# Mutating a helical minibinder against a DUF4426 domain-containing protein

The starting design is an 88-residue, three-helix minibinder. Its first two helices lie against helices of the target, a DUF4426 domain-containing protein, while the third follows a largely hydrophobic surface of strands and helices.

Target: MRLKKLFLGLICCSASIHLLASPTEFDQYLINKQILNNDFKIKNTQALNEILDVISVEDSRTLPFQVDQNMLMEQYNLRADHVEIQGIITTPDFAQFEQSIGVKEVKQLIKKNTLQNCHLLFEHEFQRKNPYAVKLVLASEKETYQLTIPNTECKF

Starting design: MSRRRRRRYEDFFSRLFRRLRRILRRWRRLAGDDDDDEDDIAELYDLFREYRKDRDRDDYKTAIFNAIMDPVYELFYKLFGLDDDDDD

All structures and outcomes here are computed predictions, untested by experiment.

## F12→R / I68→F / D87→Y

In the starting design, F12 touches target V57, I68 meets target L136 and N113, and D87 has no steady partner. With these mutations, predicted binding improves, and the candidate becomes the current lead.

F68 reaches target I110, L121, L136 and I149, while R12 and Y87 make no lasting contact. Better filling of this hydrophobic pocket is the likely gain, though the mutations are not tested separately.

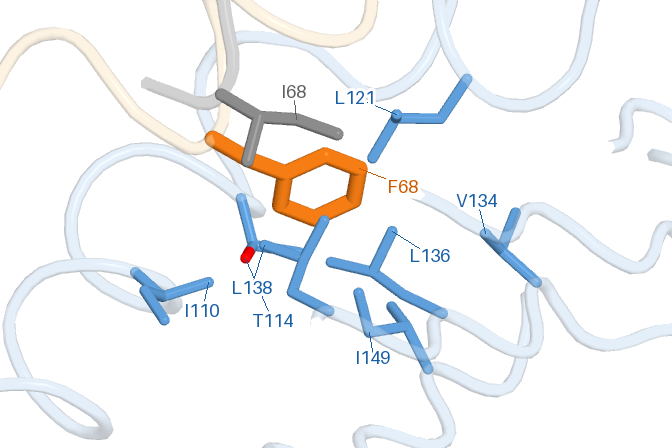
I68→F near target I110, L121, L136 and I149, with the old side chain gray, the new one orange and the target blue. In every panel, a dashed line is a polar contact in that particular model; the description keeps to bonds found in a majority of the models.

## L47→V / Y60→F / F80→K

Binder L47 touches target F26, Y29 and I55, Y60 hydrogen-bonds to target Y76 and the L120 backbone, and F80 rests against target Q96 and F97. These mutations seem to leave predicted affinity about where it was, so the lead stays.

F60 keeps the ring contacts without the hydrogen bonds, V47 loses target I55, and K80 pairs with target D93. The trades may be minor or may cancel.

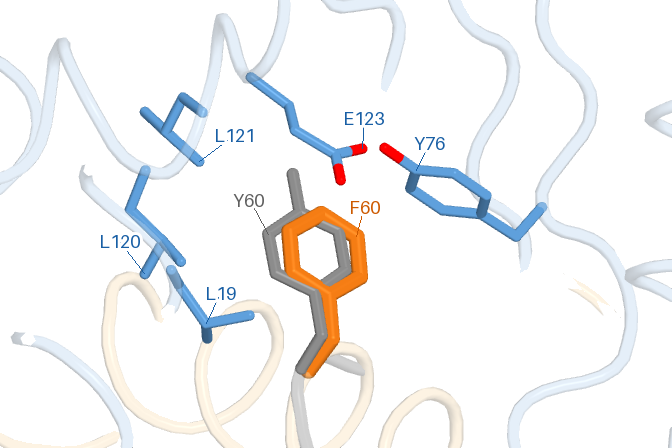
Y60→F beside target Y76, L120 and E123.

## R19→N / L47→W / F68→R

Binder R19 forms a salt bridge with target D53, L47 lies against target F26 and Y29, and F68 fills the hydrophobic pocket. The computed verdict is strongly detrimental.

No reliable placement emerges. Burying arginine's charge in the pocket is a plausible cause, though the bulky tryptophan or lost salt bridge could contribute.

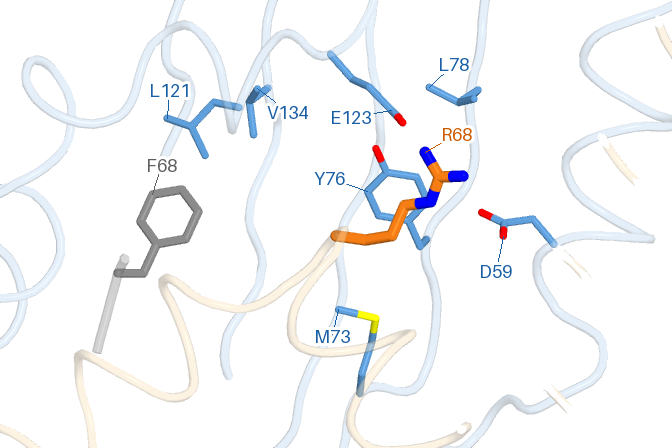
F68→R laid onto the earlier design's pose, near target M73, L78, L121 and V134.

## A31→T / L47→V / F48→L

Binder A31 has no steady partner. On helix 2, L47 touches target F26, Y29 and I55, and F48 touches target V54, I55 and E58. As a result of these mutations, predicted affinity increases, and all three carry forward into the current lead.

T31 meets target Q34, V47 keeps target F26 and Y29, and L48 retains phenylalanine's partners. Smaller side chains may let the helices settle better, but no single mutation can be credited.

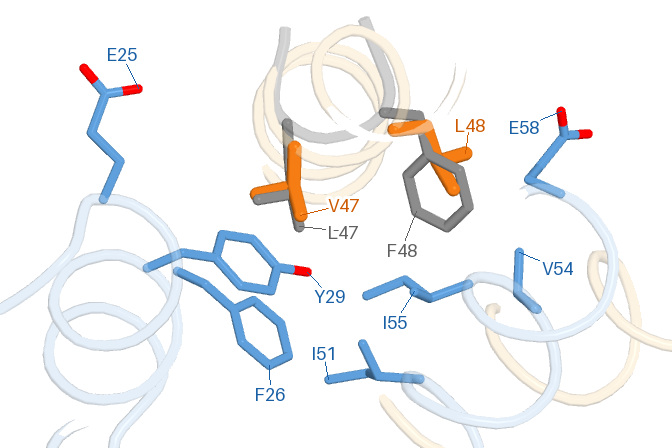
F48→L and L47→V among target F26, Y29, V54, I55 and E58.

## L30→I / V72→A / F80→K

Binder L30 makes no steady contact, V72 sits among target F94, F97, L109 and I110, and F80 meets target Q96, F97 and S100. This candidate is predicted to rank alongside the current lead, which is retained.

A72 keeps only target L109, and K80 again pairs with target D93. New contacts from binder M69, F76 and L79 may offset the smaller alanine.

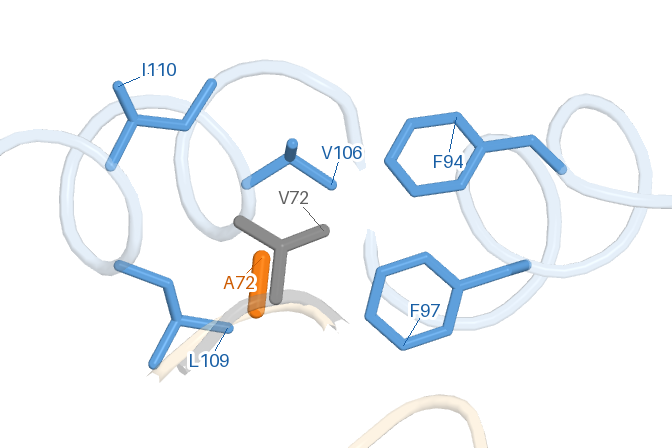
V72→A beside target F94, F97, L109 and I110.

## D39→N / Y51→N / K61→L

Binder D39 is unengaged, Y51 contacts target I55, D59 and H124, and K61 holds target D59 by a salt bridge and a hydrogen bond to its backbone. The call is that predicted binding is sharply down.

N51 turns to target E25. L61 still touches target F65, M73 and Y76 but cannot pair with an acid, so weaker anchoring around target D59 is a likely cost.

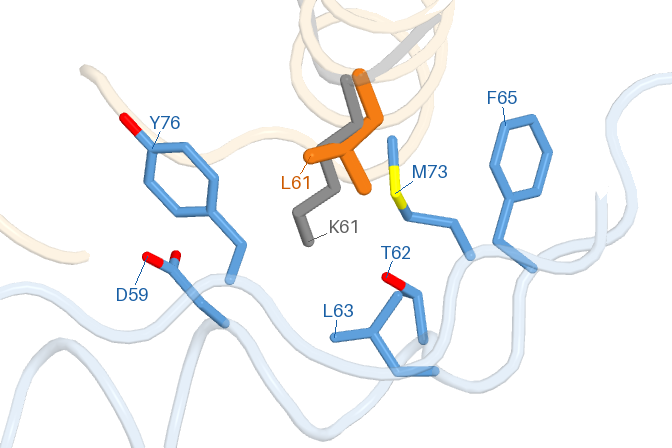
K61→L near target D59, F65, M73 and Y76.

## W27→V / Y51→M / K61→H

Binder W27 touches target Q34 and N44 and hydrogen-bonds to the K33 backbone, while Y51 and K61 both contact target D59. With these mutations, modelled binding weakens.

The binder shifts. V27 and M51 find hydrophobic partners but lose their predecessors' hydrogen bonds, and H61 keeps the backbone bond without the salt bridge. These polar losses probably matter.

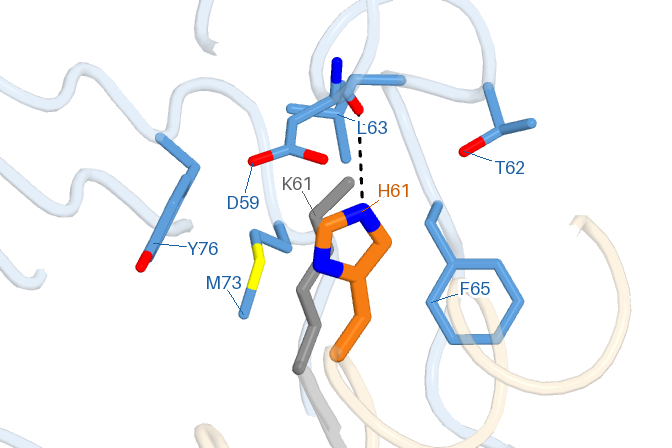
K61→H near target D59, L63, F65 and M73.

## R12→P / D35→N / K61→R

In the current lead, R12 touches target V57, D35 pairs with target K33, and K61 with target D59. These mutations appear to leave predicted affinity far lower.

R61 preserves the salt bridge and adds hydrogen bonding to target T62, so its contacts do not explain the drop. Proline may disturb helix 1, and N35 gives up a charge pair.

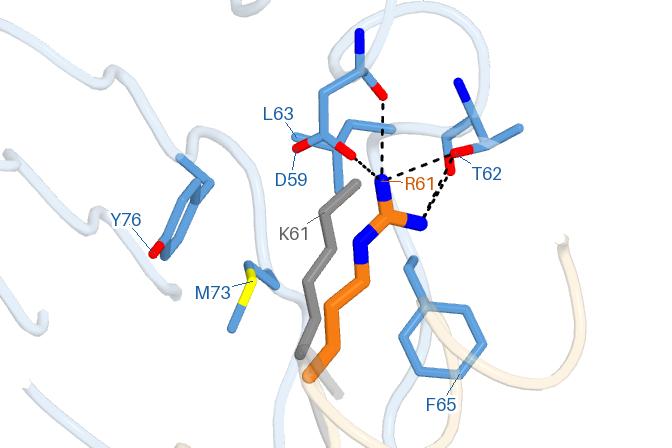
K61→R beside target D59, T62 and F65.

## Y9→R / F68→I / Y73→F

Binder Y9 has no steady partner, F68 occupies the pocket, and Y73 hydrogen-bonds to target T91 and the N70 backbone. The predicted verdict is detrimental.

I68 returns to target L136 and N113, losing I110, L121 and I149, while F73 lacks the bonding hydroxyl. Both an underfilled pocket and lost hydrogen bonds could contribute.

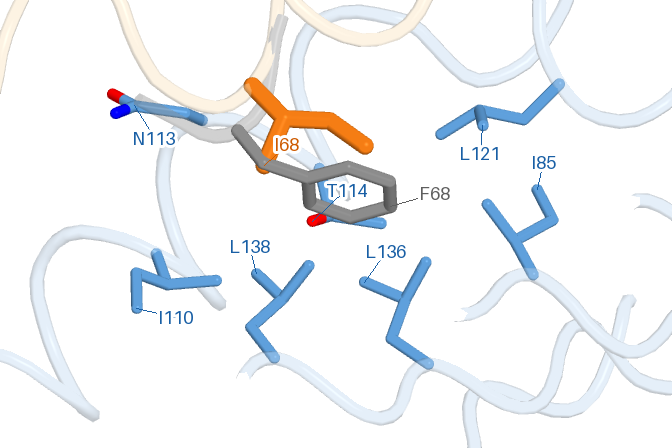
F68→I among target I110, N113, L121 and L136.

## L16→I / L48→Y / P71→E

Binder L16 touches target D53 and V57, L48 touches target V54, I55 and E58, and P71 meets target L109, K112 and N113. As a result of these mutations, computed affinity decreases steeply.

The binder's position becomes too uncertain to read contacts. Crowding by tyrosine, or a charge beside target L109, is only a possible explanation.

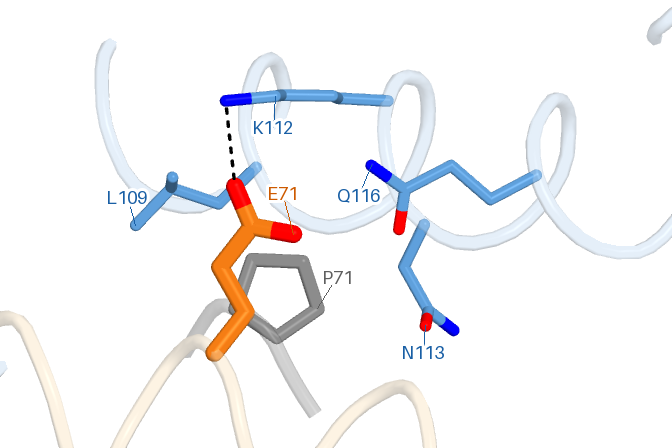
P71→E near target L109, K112 and N113.

## F13→W / D35→E / A67→D

Binder F13 lies against target V54 and V57, D35 pairs with target K33, and A67 faces target N117. The candidate is predicted to rank far below the current lead.

W13 loses its hold, E35 keeps the salt bridge, and D67 hydrogen-bonds to target N117. That bond may not repay stripping water from a carboxylate near target L120 and L121.

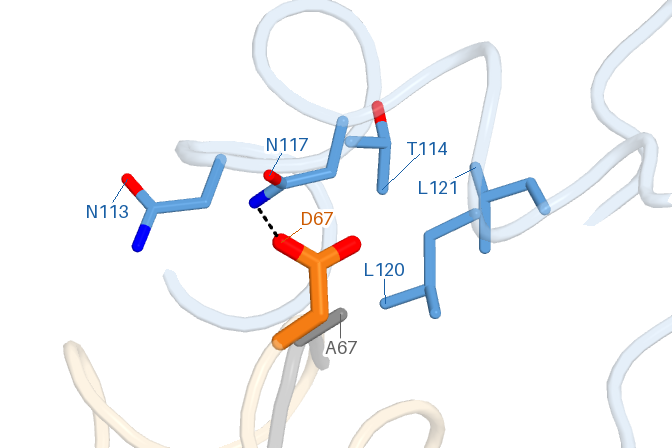
A67→D beside target N117, L120 and L121.

## K61→W / F65→K / P71→T

Along helix 3, K61 pairs with target D59, F65 covers target V67 and M71, and P71 meets target L109, K112 and N113. Here the call is that modelled binding is far down.

The binder moves, and W61 loses target D59. K65 reaches target D68 and T71 bonds to target N113, but these apparently cannot replace the original salt bridge and aromatic cover.

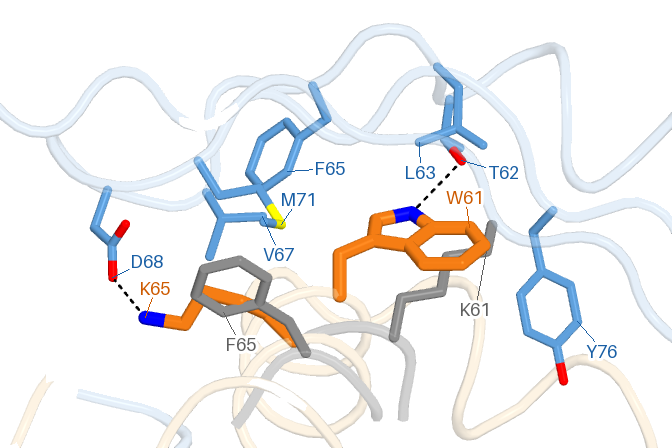
K61→W and F65→K near target T62, V67, D68 and M71.

## W27→F / Y60→R / F76→T

Binder W27 bonds to the target K33 backbone, Y60 lies against target Y76, L120 and E123, and F76 meets target T91, F94 and F97. With these mutations, predicted binding weakens greatly.

In an altered pose, F27 lacks the hydrogen bond, R60 pairs with target E123 but leaves Y76, and T76 loses target F94. Reduced aromatic packing may outweigh the new salt bridge.

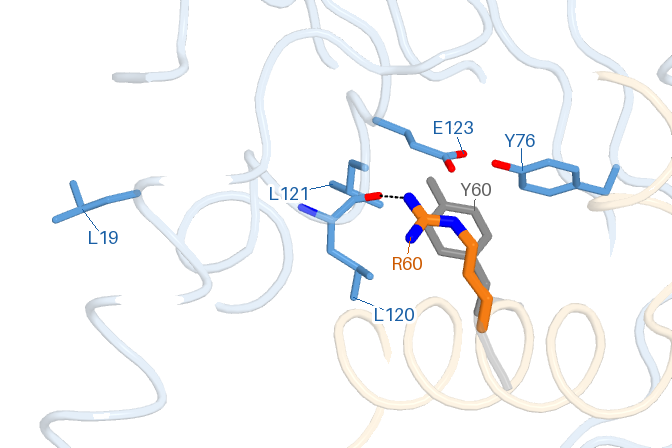
Y60→R beside target Y76, L120 and E123.

## F13→Y / W27→Y / L48→N

Binder F13 and L48 both touch target V54, while W27 sits by target K33, Q34 and N44. It would seem that these mutations leave expected affinity much lower.

Y13 only grazes target E58, N48 scarcely reaches target I55 and E58, and Y27 moves to target A47. More polar side chains probably suit this hydrophobic helix face poorly.

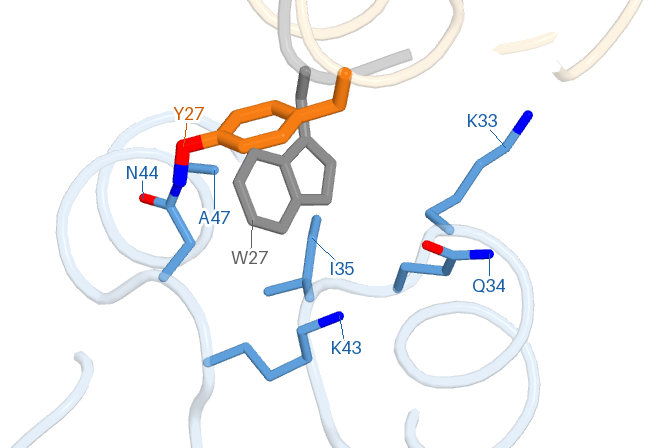
W27→Y near target K33, Q34, N44 and A47.

## D40→T / F65→Y / V72→A

Binder D40 pairs with target K33, F65 covers target V67 and M71, and V72 sits by target F94, F97, L109 and I110. The computed verdict is severely detrimental.

The binder shifts, T40 loses the salt bridge, Y65 adds target N70, and A72 makes little contact. Since V72→A appeared in a neutral candidate, the lost charge or added hydroxyl seems more suspect.

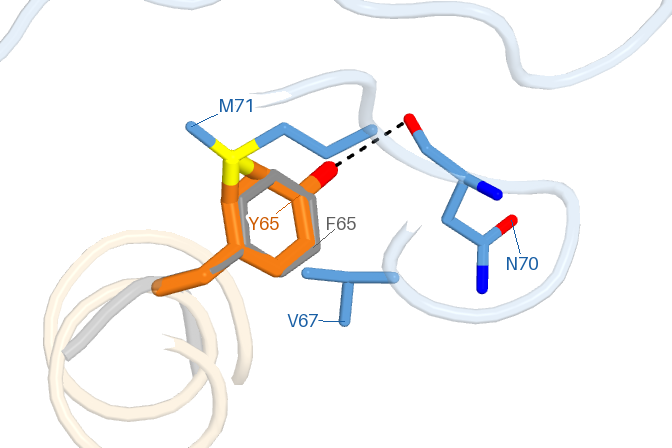
F65→Y beside target V67, N70 and M71.

## What the predictions favor

The best design combines F12→R / I68→F / D87→Y with A31→T / L47→V / F48→L. It is predicted to bind far better than the start, with a confidently modelled interface.

Final design: MSRRRRRRYEDRFSRLFRRLRRILRRWRRLTGDDDDDEDDIAELYDVLREYRKDRDRDDYKTAIFNAFMDPVYELFYKLFGLDDDDYD

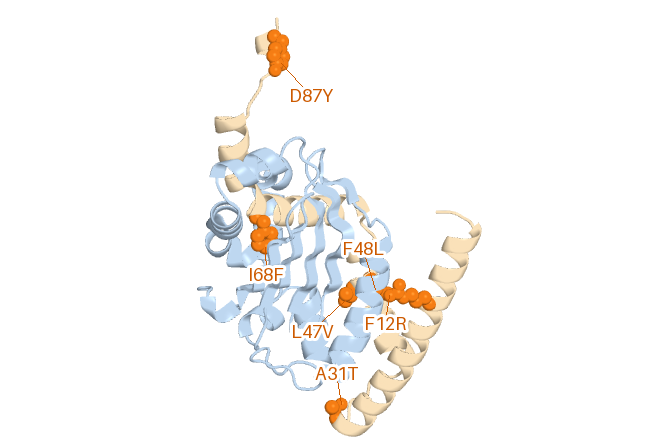
The final complex, with the target pale blue, the binder pale orange and the mutated side chains as orange spheres.

The predictions favor a hydrophobic face on helix 3, with F68 in the target's I110, L121, L136 and I149 pocket, rings at binder positions 60, 65 and 76, and small, uncharged A67. On the other helices, they favor nonpolar F13, L16, V47 and L48 against target F26, Y29, V54, I55 and V57. The preferred polar anchors are binder K61 at target D59, binder acids at 35 and 40 by target K33, and hydrogen bonds from binder W27, Y51 and Y73. Binder position 80 appears to tolerate lysine.

They disfavor charges at binder positions 65, 67 and 68, proline within helix 1, and polar replacements at 48. Because every candidate combines mutations, these single-position preferences remain inferences.